The binder covered a patch of the target where a β-strand lay beside a helix, mixing hydrophobic side chains with charged ones. The target was a DUF2188 domain-containing protein from an unclassified Mesotoga, and the 93-residue minibinder met it mainly with its fourth and fifth helices.

Target sequence: MDHHEELRKIPSISEEIIENIYHVRPHEGSWIVDHESEERIIHRFDEKDDTITAASELAGSSPEGKLVIHDSKGNVDRDETVRIR

Starting binder: DLRERYAHDPGGRDVLQRAMLDLQIAVLRANGGDPEVLRRFEAARARLDWPGLAHYLYEVDQTMERTDPAAHRRYVELRRAYYSWLRVRRALQ

Here is the predicted structure of the unmutated complex.
């Protein structure tokens, strides 16, 4: 699946660092944080802003964390690289 | 409004984490769940490490909402204030 072996030597700016990606998405009338690789709910909030903040805290625990924010229809709205000092 | 009260308080992290953890521990004790989970929450309370409980927060949230909606509303208010505090903290960096 993610076996694109010939690309393993690509420079470090590759998007293959996927395990540090957290999603903010709508779920059953609320908002959730889940992890790209596991799809397990980590947090649930009524408000999107709090959901984004919680996901940012988790993504910022690693230097290459990424946040994928979805709109209310479930489509990807934007993504960001999270850099927390 | 808890958000306004704590947003610029340098002690807000500790106060809000204590308040959240006290509610969560009370709900866990009342519902007789997995004792390992309770021990983890009690240890986090002693260290003030609420974020370290991330893997458990969803299940406890659902239990609280089901069994004690008033406590859940209070917990949600505290959590909102904590992330508001965190947003202010990040803006100061």

All structures and binding effects here were computed, and none was measured. Each variant was built on the best design so far, the incumbent, and compared with it. Replacements always refer to the binder.

## Variant 1: R80->Y

Binder R80, on helix 5, formed a salt bridge with target D50. My read of the prediction for R80->Y was probably no real difference in affinity. The pose shifted and the tyrosine lay against target F45, while binder R79 lost its hold on target R44 and F45. New packing may have offset the losses. The starting design remained the incumbent.

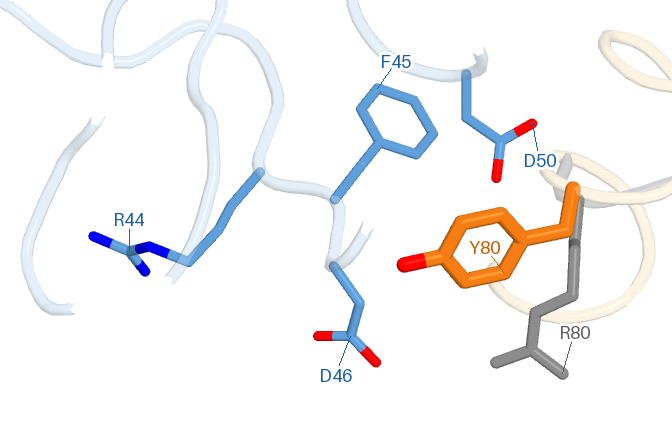
R80->Y near target F45 and D50, with the old side chain gray, the new one orange and target residues blue. The close-ups each come from a single predicted structure, whose polar contacts are dashed; only those that persist from model to model count as bonds in the text.

## Variant 2: A54->F and L86->S

Binder A54, on helix 4, grazed target I42 and L58, while binder L86, on helix 5, rested on target E57. The model suggested that the pair left affinity where it was. The phenylalanine settled against I42 and L58, but the serine hardly reached E57, so a gain and a loss may have cancelled. Neither was kept.

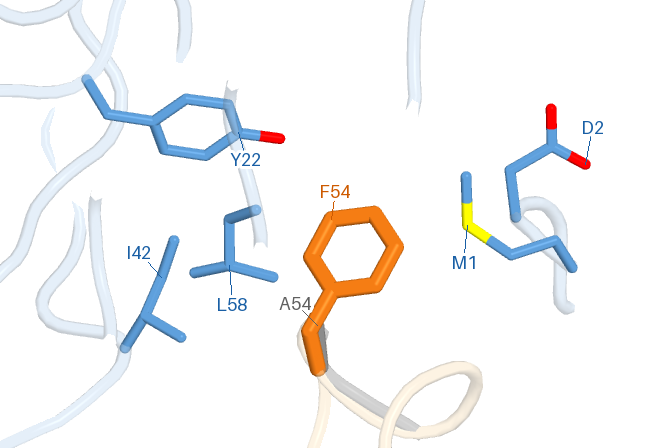
A54->F with target Y22, I42 and L58.

## Variant 3: R79->D

Binder R79, on helix 5, hydrogen-bonded to the backbone of target R44 and leaned on target F45. R79->D behaved in the model as a compromised binder and was dropped. No reliable pose emerged. Aspartate was probably too short, and it could not donate that hydrogen bond.

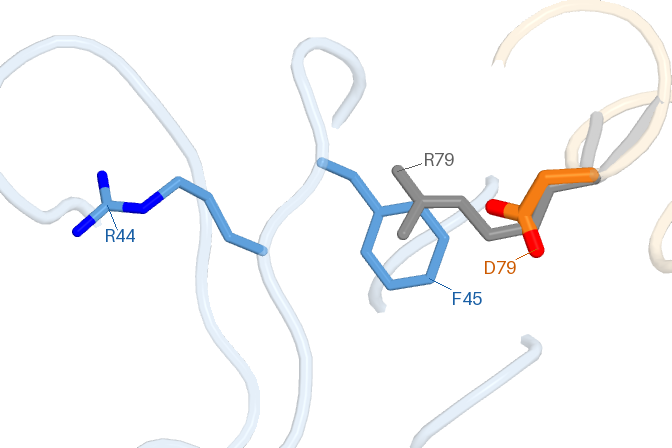
R79->D beside target R44 and F45.

## Variant 4: Y58->Q and Y82->F

Binder Y58, on helix 4, packed against target I41 and R44 and hydrogen-bonded to the latter. Binder Y82, on helix 5, hydrogen-bonded to target E57. Together the replacements yielded a binder predicted to grip less firmly, and were discarded. The pose was uncertain, and either the lost ring at 58 or the lost hydroxyl at 82 could have been responsible.

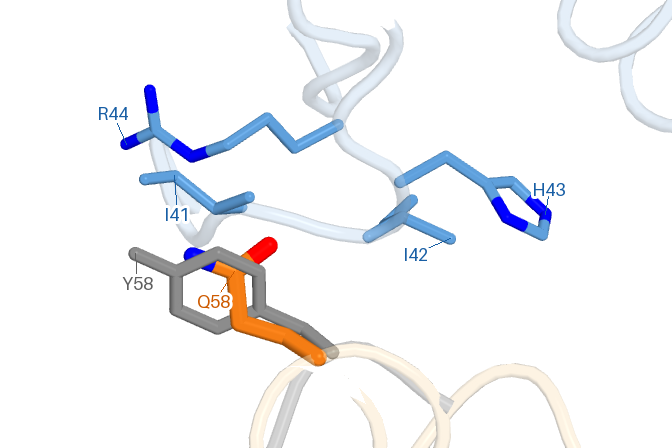
Y58->Q alongside target I41, I42, H43 and R44.

## Variant 5: Y58->W

This variant changed only Y58, the binder's ring against target I41 and R44. I read the prediction as probably no real change in affinity. Tryptophan kept that packing and added target I42, but lost the hydrogen bond to R44, while binder Y83 gained one to target E57. Another large aromatic apparently sufficed, though the incumbent kept its tyrosine.

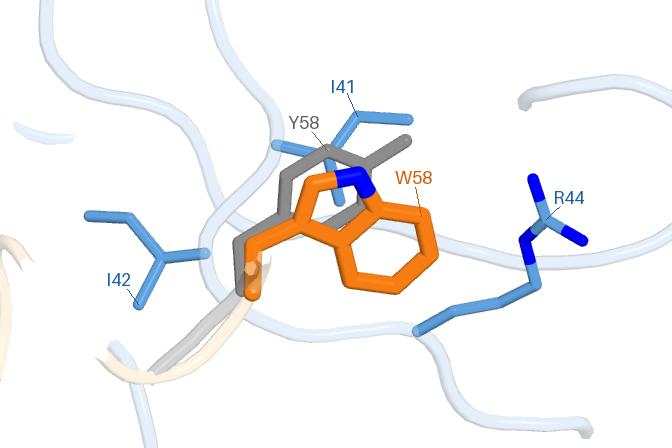
Y58->W with target I41, I42 and R44.

## Variant 6: Y82->I

Here binder Y82, the hydrogen-bond partner of target E57, was replaced alone. The model suggested lower affinity than before and could not place the binder confidently, so Y82 stayed. Both variants that removed this hydroxyl fared worse, hinting that it mattered, although isoleucine also removed the ring.

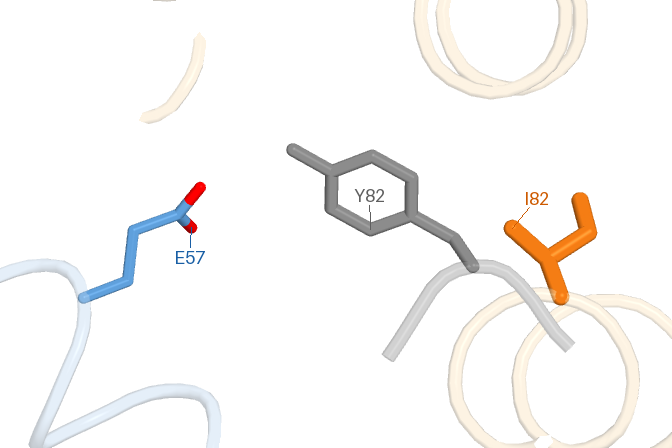
Y82->I near target E57.

## Variant 7: R79->F

An aromatic ring replaced the binder arginine that touched target F45 and the backbone of R44. R79->F behaved as a weaker binder in the prediction and was set aside. With no dependable pose, I could only infer that a ring was a poor substitute for a flexible hydrogen-bond donor.

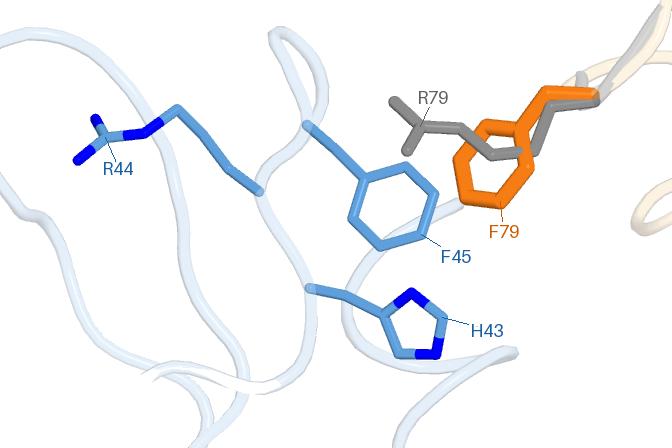
R79->F beside target H43, R44 and F45.

## Variant 8: R80->F

Binder R80, still paired with target D50, became phenylalanine. This yielded a binder expected to hold the target less firmly, with no convincing pose, and R80 was retained. The lost salt bridge was not a full explanation, since tyrosine had been tolerated. Perhaps this position needed some polarity at its tip.

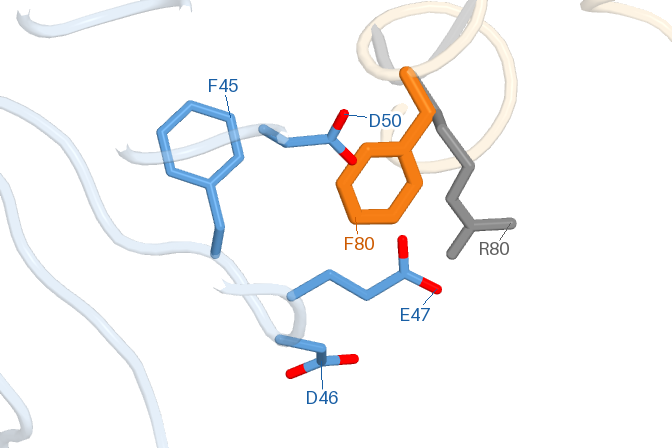
R80->F with target F45, D46, E47 and D50.

## Variant 9: R79->E

Glutamate offered more reach than aspartate toward R79's partners on the target, F45 and the R44 backbone. My read of the model was a probable loss in affinity, again without a trustworthy pose. All three replacements here lacked a side-chain hydrogen-bond donor, a plausible common cause. Arginine stayed.

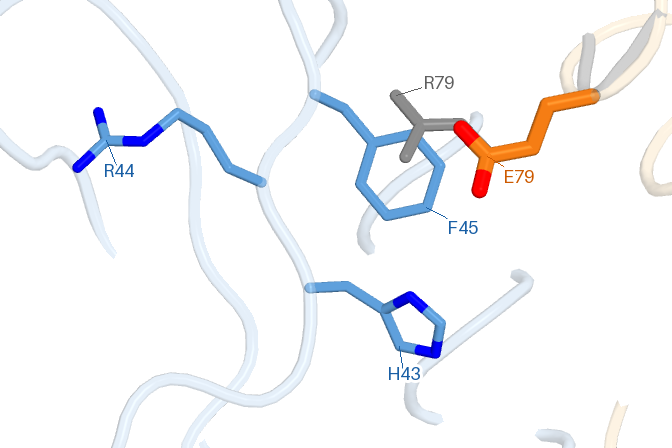
R79->E beside target H43, R44 and F45.

## Variant 10: Q62->V

Binder Q62, on helix 4, had no lasting contact with the target. The model suggested that Q62->V raised affinity, and the variant became the incumbent. Valine only brushed target R44, too little to explain the gain.

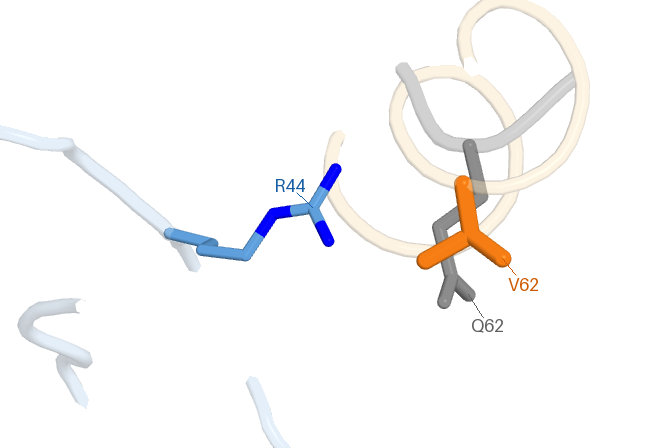
Q62->V near target R44.

## Variant 11: Y83->F

Binder Y83, on helix 5, sat against target F45, T53 and A54. Y83->F behaved in the model as the incumbent's equivalent and was not adopted. Phenylalanine kept the same packing, which implied that the ring did the work and the hydroxyl was dispensable.

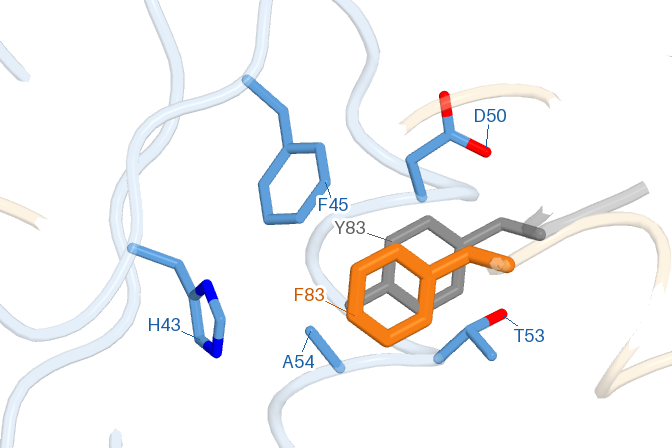
Y83->F among target F45, D50, T53 and A54.

## Variant 12: H8->G and L78->V

Neither binder H8, in a loop, nor binder L78, on helix 5, touched the target consistently. The pair yielded a binder predicted to grip more firmly, and both were carried forward. The new residues made no steady contact either, so the interface offered no explanation, and neither could be credited alone.

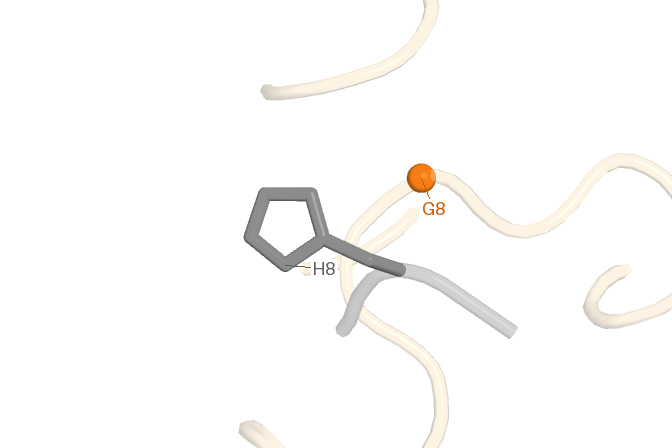
H8->G, with no target residue close enough to draw.

## Variant 13: L57->E

Binder L57, on helix 4, packed against target H43. I read the prediction for L57->E as a large gain in affinity, making this the new incumbent. Glutamate kept the packing and added a hydrogen bond to H43, probably suiting the polar imidazole better than leucine had.

The pose also shifted. Binder R90 gained a salt bridge with target E57, while binder W50, P51 and A54 lost packing against target H43, E57 and L58, respectively. The benefit may therefore have come partly from the new seating.

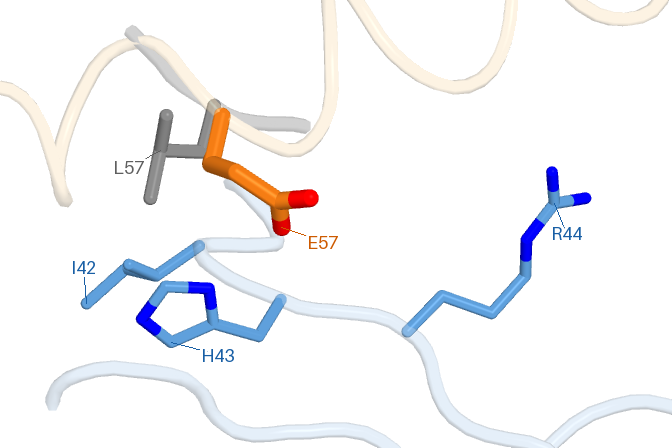
L57->E with target I42, H43 and R44.

## Variant 14: E59->Q and E65->Y

On the binder's helix 4, E59 skimmed target I10 and E65 formed a salt bridge with target R44. The model suggested far lower affinity and gave no credible pose, so both glutamates stayed. Losing the salt bridge seemed the likelier cause, but neither replacement was tested alone.

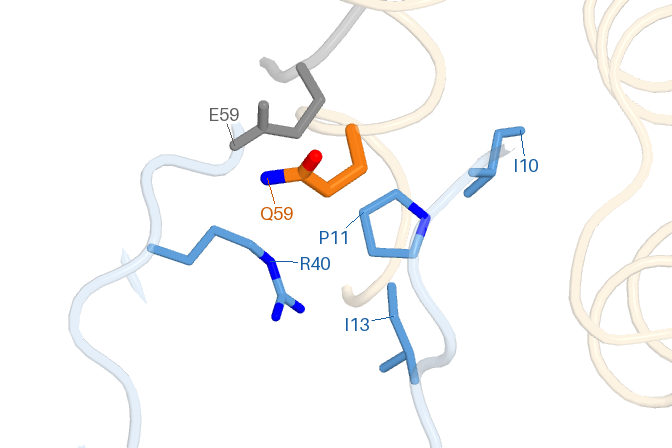
E59->Q near target I10, P11, I13 and R40.

## Variant 15: E57->K and R90->P

Binder E57 hydrogen-bonded to target H43. Binder R90, on helix 5, paired with target E57, though it also lay near the like-charged target R85. The variant behaved as a severely compromised binder in the prediction and was rejected.

Lysine still touched H43 but made no hydrogen bond, and proline made no steady contact. The pose moved, loosening binder L86 and R87 from target E57 and the D49 backbone. Proline may also have disturbed the helix, so blame could not be divided.

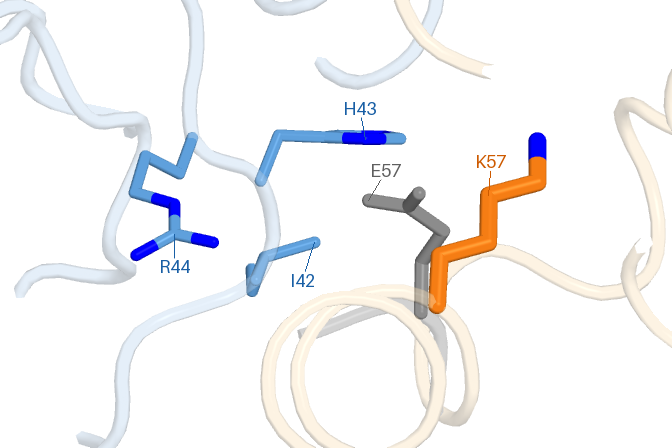
E57->K with target I42, H43 and R44.

## Variant 16: A54->V

Binder A54 lightly touched target I42, H43 and L58. A54->V yielded a binder modelled to grip about as firmly, and alanine stayed. Valine pressed against H43 and L58, but binder H55 lost contact with target I42. Extra bulk again seemed to bring no net benefit.

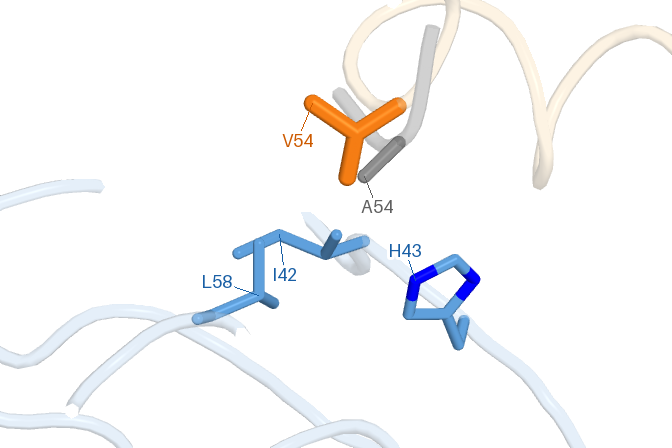
A54->V among target I42, H43 and L58.

## Variant 17: E57->Q and E59->A

These replacements neutralized binder E57, hydrogen-bonded to target H43, and binder E59, at the fringe of target I10. My read of the prediction was a probable loss in affinity, leaving the incumbent in place.

Glutamine packed on H43 without the hydrogen bond, and alanine lost I10. Among other rearrangements, binder L86 and R90 let go of target E57. This fitted a preference for a carboxylate at binder position 57, though E59->A may have contributed.

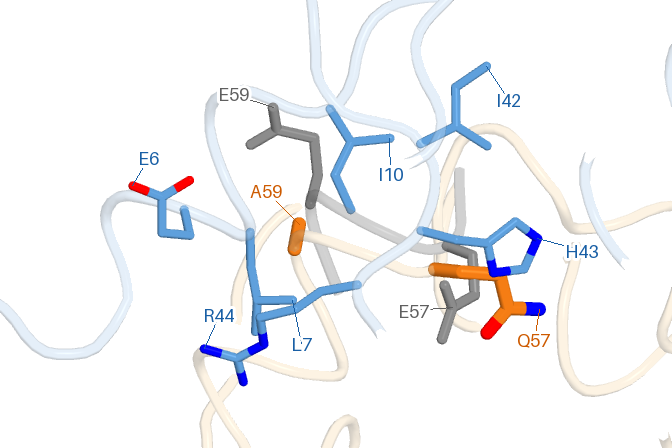
E57->Q and E59->A near target L7, I10, H43 and R44.

## What the target wanted

The best design was variant 13, carrying H8->G, L57->E, Q62->V and L78->V. It had a confidently modelled interface and was predicted to bind far better than the start.

Final binder: DLRERYAGDPGGRDVLQRAMLDLQIAVLRANGGDPEVLRRFEAARARLDWPGLAHYEYEVDVTMERTDPAAHRRYVEVRRAYYSWLRVRRALQ

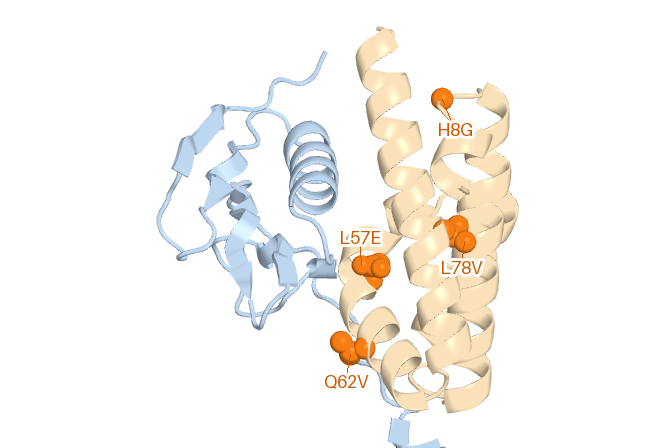
The final complex, with the target pale blue, the binder pale orange and changed side chains as orange spheres.

On helix 4, the predictions favored glutamate at binder position 57 to hydrogen-bond with target H43, and a large aromatic at 58 to cover target I41 through R44. Acidic binder residues D61 and E65 paired with target R44.

On helix 5, they favored arginine at 79 for the target's R44 backbone, tyrosine at 82 and an aromatic ring at 83 against target F45, T53 and A54. Binder R80, R87 and R90 met target D46, D50 and E57, respectively, although 80 had tolerated tyrosine and 87 was never varied.

The predictions argued against acids or phenylalanine at binder position 79, phenylalanine at 80 and isoleucine at 82. Less directly, since the evidence came from paired replacements, they discouraged removing the ring at 58 or the charges at 57, 65 and 90.